User: The target is an RES domain-containing protein from Actinomycetaceae: MDFADRLAEVLYDAWGMKVTGSFAAAGGVVFNPGVFAVPHEEASYQEGVYSFYYCERASRGAALFQTTNRQVFDHCVLQYYGNPLRSRYGFPELTLGNAASIRSGWAMTHTDSSLRHDYLGIRSDDGNFYPCETSDFRLLAGLSHVVEYSPLDVLECYLREDAAPLLSQWLSKPAG

The starting design is a 63-residue minibinder: METIQIKLEAEDDEEAVDAMSREARAIRKRLLAEGYRVERILYEVEEGEPTRSRLTLNFRKVD

Structure prediction before any mutation:
Amino acid sequence: MDFADRLAEVLYDAWGMKVTGSFAAAGGVVFNPGVFAVPHEEASYQEGVYSFYYCERASRGAALFQTTNRQVFDHCVLQYYGNPLRSRYGFPELTLGNAASIRSGWAMTHTDSSLRHDYLGIRSDDGNFYPCETSDFRLLAGLSHVVEYSPLDVLECYLREDAAPLLSQWLSKPAG
Amino acid sequence: METIQIKLEAEDDEEAVDAMSREARAIRKRLLAEGYRVERILYEVEEGEPTRSRLTLNFRKVD
């Protein structure tokens, strides 16, 4: 089962959310909570760019994040739903994505090409670059710790109370 | 050749971190329009009392 199908299954189990549509469809992908007039999320793929939106009253706002890289996109969607899912299942929150420094040896940087000068991303000292435009630098910091793993493997860690094997270091400290 | 470094800080408060992020984006937009490019940006969390977040932005002018 690929990441998109697994995430859709999990979102349905957690909240009855129906993930419909596709990137090939004109309306994109819709994350439908099944409750009339509440906010929801949408995703699109246009001109080589994946975008994720918070939507209210049948209107899209500005994209929460955009990227040309599907694996980056999947990780960012996962980080968006990750702690909410953990809360739904009664698991401790992860500090990844809200209280983690960018990974040692990584930095946020502009692509060396001049194709889109306003795109940021994260780059390792080894030169690997992962594009992701967002106003949330905490998202990019969290991404630097997980981007090299498969999104499906990371999702399964979010779904374990101990977040093992990949995310246990990010468990928030329990009150006892 | 010509470089600029900006440092921004926020306390461990959701709204403060969001405001810092918006300020950083506004600075980046302005400097990109003036011919600068992002050299590197670091986001760092320093545990303490209070815990603080910091953005360090480095730009370089491209002629």

Where do they meet?

Reply: The binder's second strand pairs with the target around Ile102 and Met108, while its first helix lies against target Glu133, Ser135, Phe137 and Arg138. Below, residues numbered above 63 are the target's and the rest are the binder's. All structures and binding outcomes here are computed, not measured.

User: What does Y43M do? In the second strand, Tyr43 pairs its backbone with Ile102 and rests against Arg138 and Ala141.

Reply: The variant ranks far worse than the start. Met43 keeps the backbone bond and meets Phe137 and Arg138, but loses Ala141. A flexible chain probably fills this space less well than a broad ring.

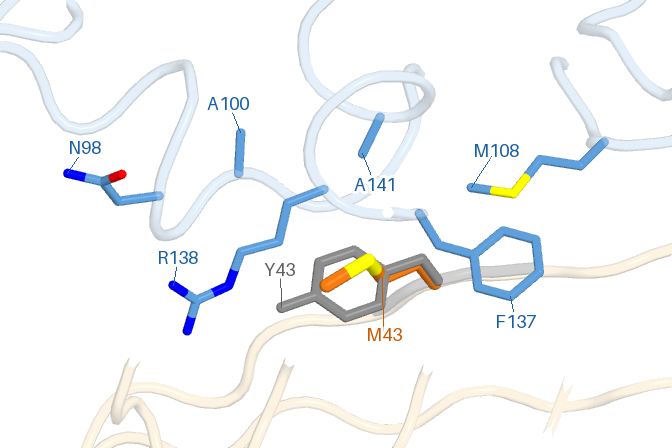
Y43M near Phe137, Arg138 and Ala141, with the old side chain gray, the new one orange and target residues blue. Each close-up shows one of several predicted models, with close polar atoms joined by dashes; the text follows the consensus of the predictions, so the two can differ.

User: And I41L? Ile41, on the same strand, meets Met108 through both backbone pairing and packing.

Reply: Predicted affinity is much lower, and the binder has no reliable placement. Leucine is equally hydrophobic, so isoleucine's shape may be what matters: branching next to the backbone suits a strand.

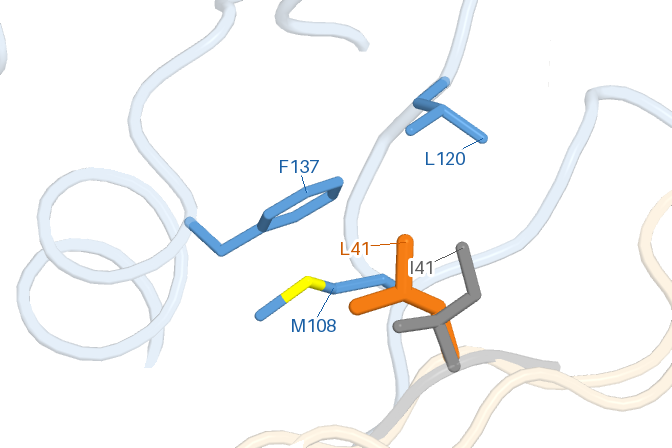
I41L overlaid on the earlier pose, beside Met108, Leu120 and Phe137.

User: How about R37H/R40H/E44V? Along that strand, Arg37 grazes His110, Arg40 contacts Ala107 and Glu44 brushes Ser101.

Reply: It comes out far behind in the prediction, with the docking uncertain. The modest original contacts don't explain this, and no single replacement can be blamed.

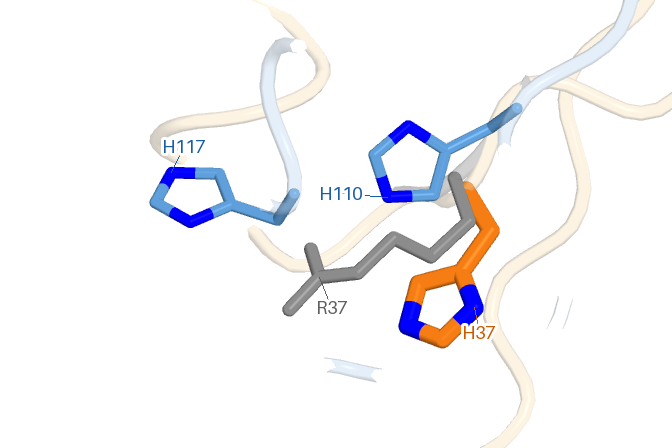
R37H superimposed on the earlier pose, near His110 and His117.

User: What about R25Y, in the first helix, where Arg25 leans on Ser135?

Reply: This variant ranks better and becomes the best design so far. Tyr25 hydrogen-bonds to Glu133 and lies against Thr134 and Ser135, so it seems to offer this loop both a flat surface and a polar partner. Elsewhere, Val38 gains a backbone hydrogen bond to His110, and Tyr43 reaches Ala100.

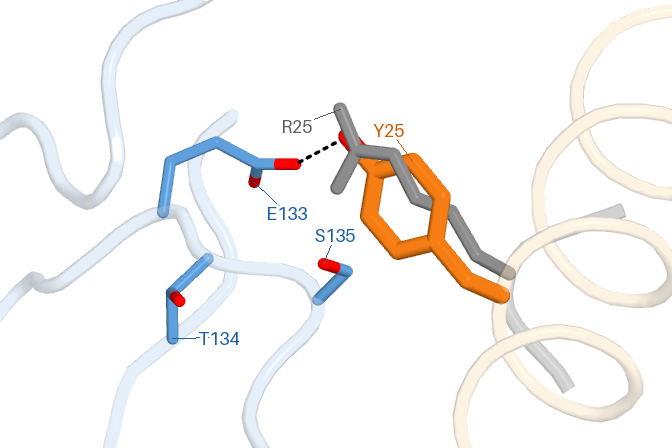
R25Y beside Glu133, Thr134 and Ser135.

User: With Tyr25 carried forward, what does V38P do? In the second strand, Val38 makes backbone hydrogen bonds to Thr109 and His110 and nestles against His110 and Leu120.

Reply: It is predicted to be strongly deleterious. Pro38 keeps the Thr109 bond and still touches His110, but the His110 bond and Leu120 contact go. Proline lacks a backbone NH and fits strands poorly, which likely outweighs a new salt bridge from Arg40 to Asp125.

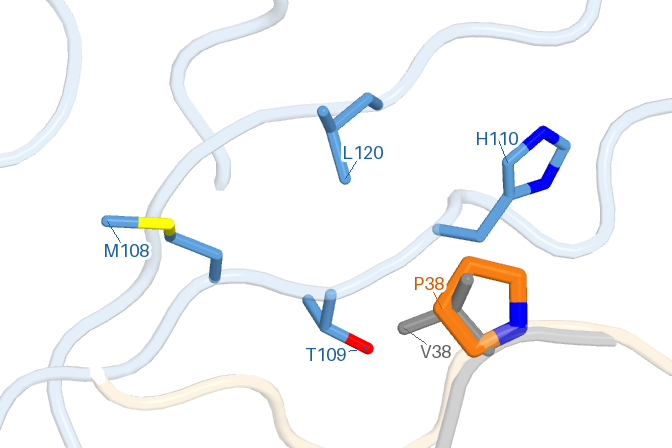
V38P among Met108, Thr109, His110 and Leu120.

User: And V17S/L32K/Y43M? The helix's Val17 and Leu32 contact Arg138 and His110 respectively, while Tyr43 bonds to Ile102 and touches Ala100, Arg138 and Ala141.

Reply: The combination ranks far worse, and no dependable complex emerges. Y43M was already costly alone and may suffice to explain it.

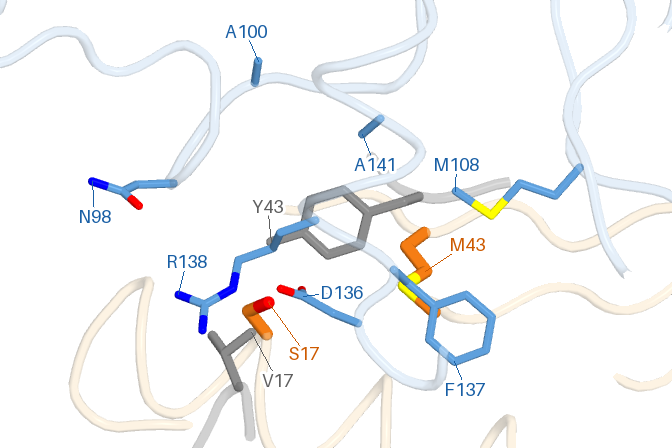
Y43M and V17S overlaid on the earlier pose, near Phe137, Arg138 and Ala141.

User: What of S21Y/Y25L/Y43R? Ser21, in the helix, skims Ser135 and Phe137. Tyr25 holds the Glu133 loop, and Tyr43 sits by Arg138.

Reply: Predicted affinity is far lower, with the binding position unresolved. Leucine cannot hydrogen-bond to Glu133, Arg43 could repel Arg138, and Tyr21 might crowd the interface, but these possibilities can't be separated.

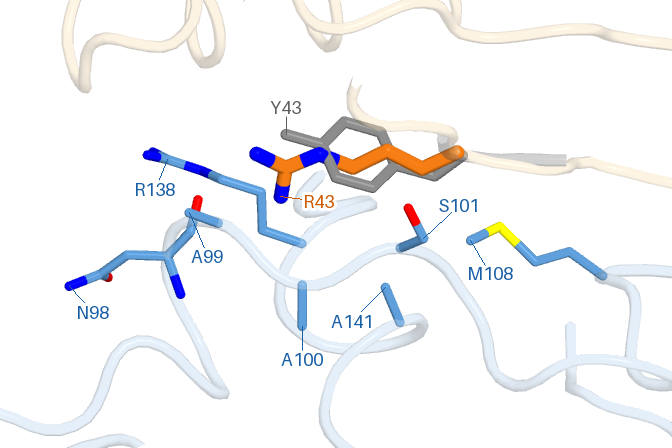
Y43R laid over the earlier pose, near Ala100, Met108, Arg138 and Ala141.

User: How does D18E/Y25S/V45L fare? The helix's Asp18 forms a salt bridge with Arg138, and Tyr25 bonds to Glu133. In the strand, Val45 touches Ala99 and Ala100, its backbone bonded to Ser101.

Reply: It falls far behind in the prediction. Glu18 finds no lasting partner despite keeping the charge, Ser25 only grazes Ser135 and Phe137, and Leu42 leaves Ala107. Leu45 preserves valine's contacts, so the helix replacements are the likelier cause.

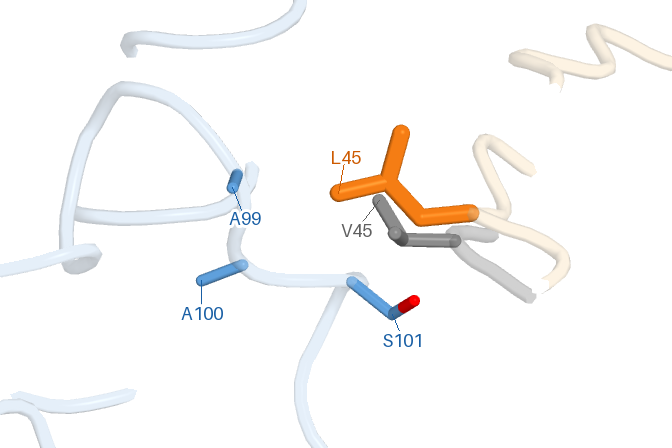
V45L beside Ala99, Ala100 and Ser101.

User: And Y25Q/R37K/Y43N? The tyrosines sit by Glu133 and Arg138 as before, and Arg37 now rests on His110.

Reply: This ranks much worse. The binder shifts, Lys37 has no consistent contact, and Val38 loses its His110 bond. Gln25 bonds to the backbone of Thr134 instead of to Glu133, and Asn43 bonds to the backbone of Ala100 and Ile102 but leaves Arg138 and Ala141. New hydrogen bonds apparently don't make up for the lost ring contacts.

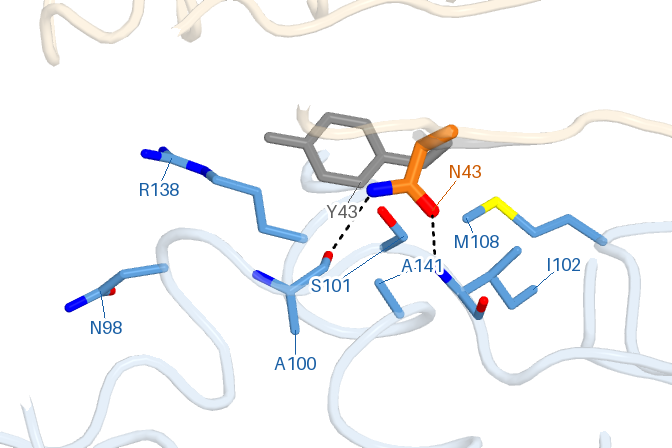
Y43N with Ala100, Ser101, Ile102, Met108 and Arg138.

User: What does L32K do alone, given Leu32's contact with His110?

Reply: It is predicted to be about neutral and isn't carried forward. Lys32 forms a salt bridge with Asp118, plausibly an even trade for the His110 contact.

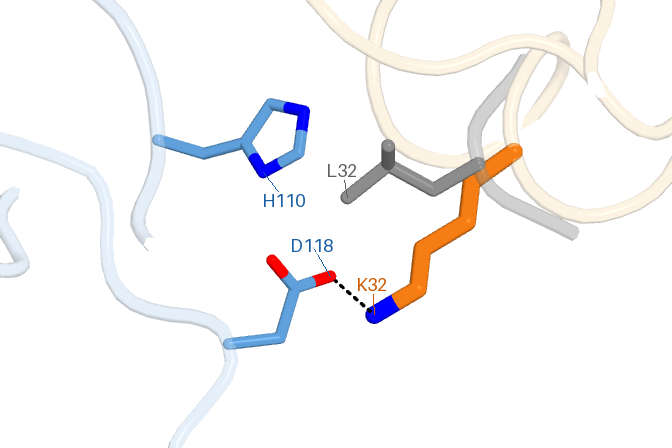
L32K near His110 and Asp118.

User: How about L32N/V38S/Y43M? Leu32 and Val38 both touch His110, Val38 also meets Leu120, and Tyr43 lies against Ala100, Arg138 and Ala141.

Reply: Predicted affinity drops sharply. Asn32 only brushes His110 and Asp118, Ser38 retains backbone bonds without valine's packing, and Met43 again misses Ala141. Backbone bonding alone seems insufficient, though Y43M could account for much of the drop.

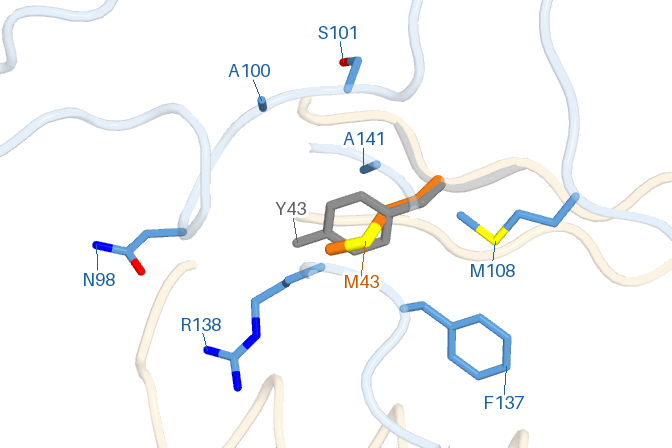
Y43M near Met108, Phe137, Arg138 and Ala141.

User: And L32K/E47P/N58D? Leu32 touches His110, while Glu47 in a loop and Asn58 in the third strand have no regular target partner.

Reply: The variant ranks far worse and cannot be placed with confidence. Contacts don't explain it. Since L32K was neutral alone, the other replacements may disturb the binder's own fold.

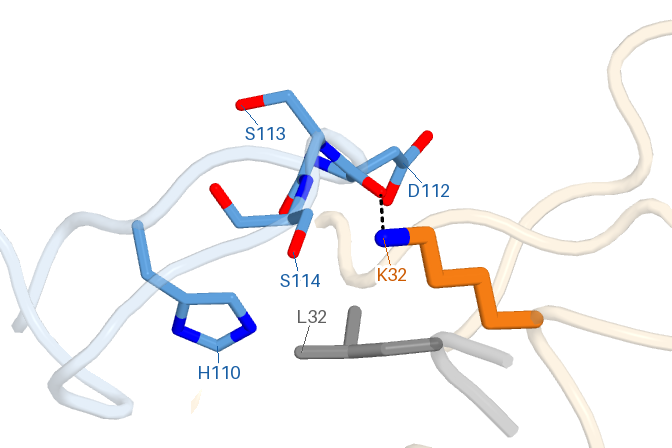
L32K with His110, Asp112, Ser113 and Ser114.

User: What happens with A24Y? Ala24 faces Phe137 from the helix.

Reply: It comes out behind in the prediction. Tyr24 keeps Phe137 and hydrogen-bonds to His110, and Ser21 gains contacts. However, Arg28 swaps Glu133 for Asp118, Val38 loses its His110 bond, and Ile41 loses the contact it had with Phe137. The larger ring probably displaces its neighbors.

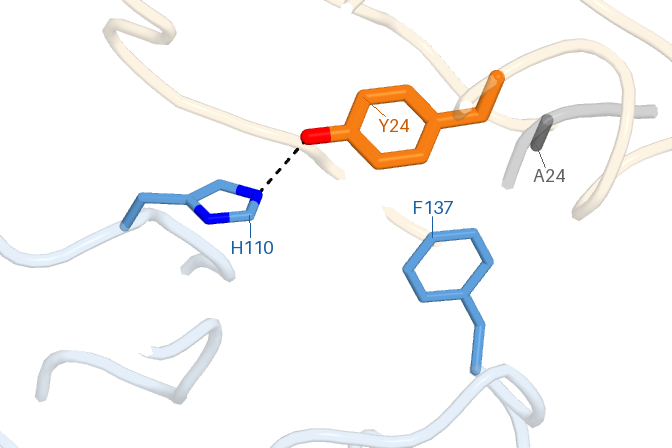
A24Y beside His110 and Phe137.

User: And R28E? From the same helix, Arg28 hydrogen-bonds to His110 and forms a salt bridge with Glu133.

Reply: The replacement is predicted to be highly deleterious, leaving no trustworthy binding mode. A negative charge near Glu133 and Asp118 is likely repelled.

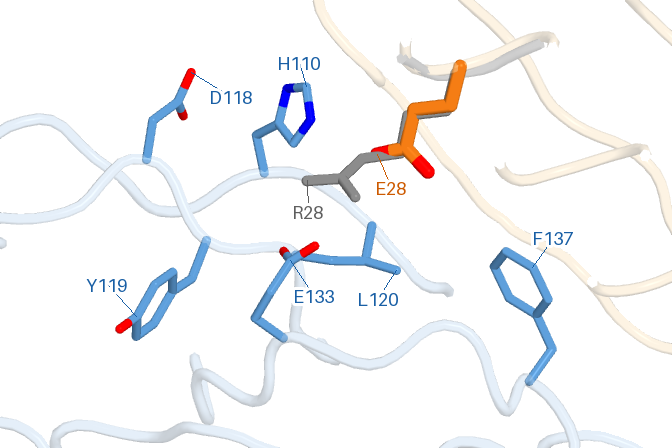
R28E overlaid on the earlier pose, near His110, Asp118, Leu120 and Glu133.

User: What about L42V, where the strand's Leu42 contacts Ala107?

Reply: It ranks about the same, so Leu42 stays. Val42 only skims Ile102 and Ala107, suggesting that leucine's extra reach adds little.

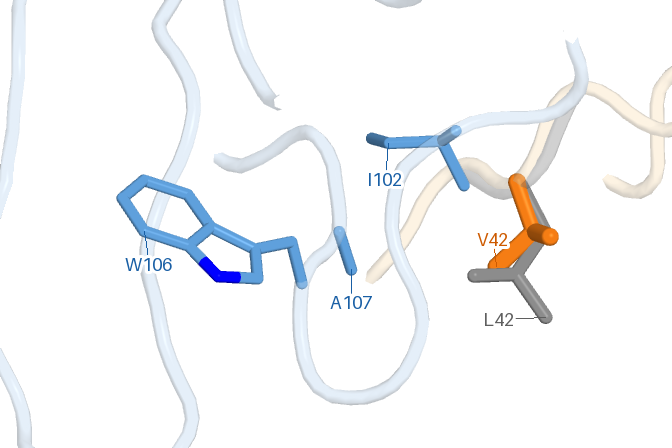
L42V near Ile102, Trp106 and Ala107.

User: How does D18V/I41T/E44Q do? Asp18 pairs with Arg138, Ile41 bonds to Met108 and presses against it and Phe137, and Glu44 grazes Ser101.

Reply: Predicted affinity is far lower, and the placement is unreliable. Val18 cannot form the salt bridge, and Thr41 keeps the branching but is smaller and polar. Either could be responsible.

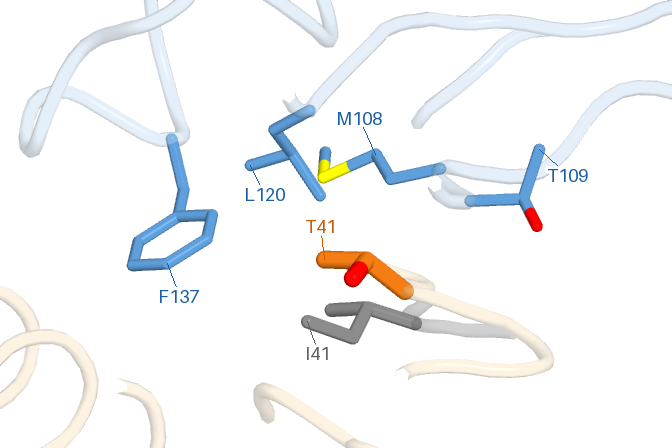
I41T superimposed on the earlier pose, beside Met108, Leu120 and Phe137.

User: And R28Y/E44K/L55V? Arg28 engages His110 and Glu133, Glu44 brushes Ser101, and Leu55 in the third strand touches Phe137.

Reply: This comes out ahead in the prediction and becomes the best design so far. Tyr28 gives up arginine's polar bonds and lies against Leu120, Lys44 grazes Ser101 and Ile102, and Val55 keeps Phe137. Tyr25 also reaches Leu120, and Ser21 bonds to the backbone of Ser135 and Phe137, while Glu39 loses its Thr109 bond and Tyr43 leaves Ala100. Better coverage of Leu120 may explain the gain, but no replacement is isolated.

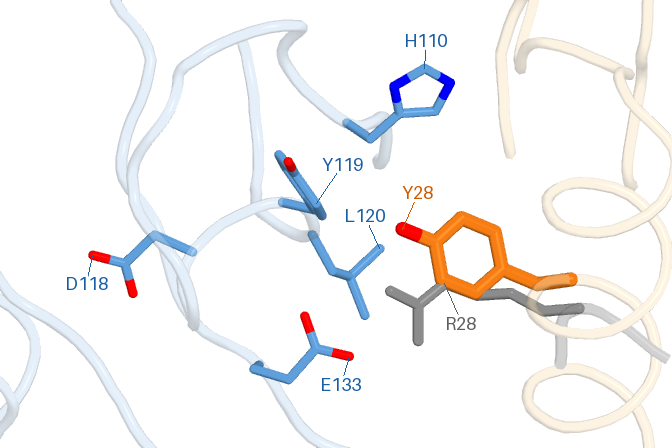
R28Y among His110, Asp118, Leu120 and Glu133.

User: Which design is best overall?

Reply: The one carrying R25Y/R28Y/E44K/L55V, which ranks far better than the start and has a confidently predicted interface: METIQIKLEAEDDEEAVDAMSREAYAIYKRLLAEGYRVERILYKVEEGEPTRSRVTLNFRKVD

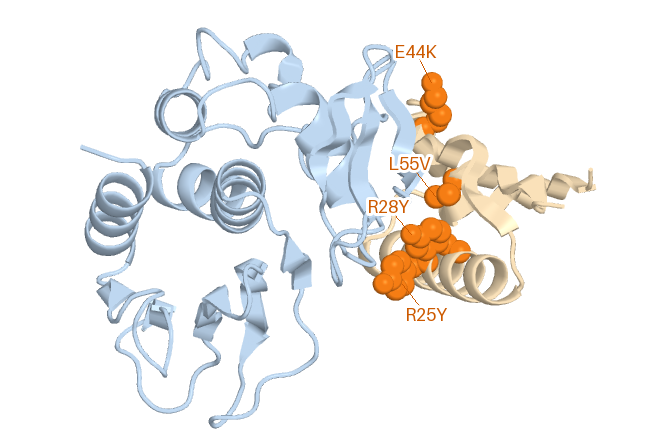
The final complex, with the target pale blue, the binder pale orange and side chains that differ from the start as orange spheres.

User: So what does this target want from a binder?

Reply: The predictions favor a paired strand with well-fitted side chains: Val38 at His110, Ile41 at Met108 and Phe137, and Tyr43 bonded to Ile102 with its ring against Arg138 and Ala141. Val45 extends the contact to Ala99, Ala100 and Ser101.

On the helix, they favor Tyr25 at Glu133, the only gain traced to a single replacement, and a small residue at 24 against Phe137. The best design also covers Leu120 with Tyr28, hydrogen-bonds to the target backbone through Ser21, and surrounds Arg138 with Glu14, Val17 and Asp18, though their separate contributions are untested. Positions 32 and 42 tolerate lysine and valine respectively.

The predictions argue against proline at 38, leucine at 41, methionine at 43, a bulky ring at 24 and a negative charge at 28. Every variant that gives up Tyr25 or Tyr43 ranks far worse, so both rings appear worth keeping.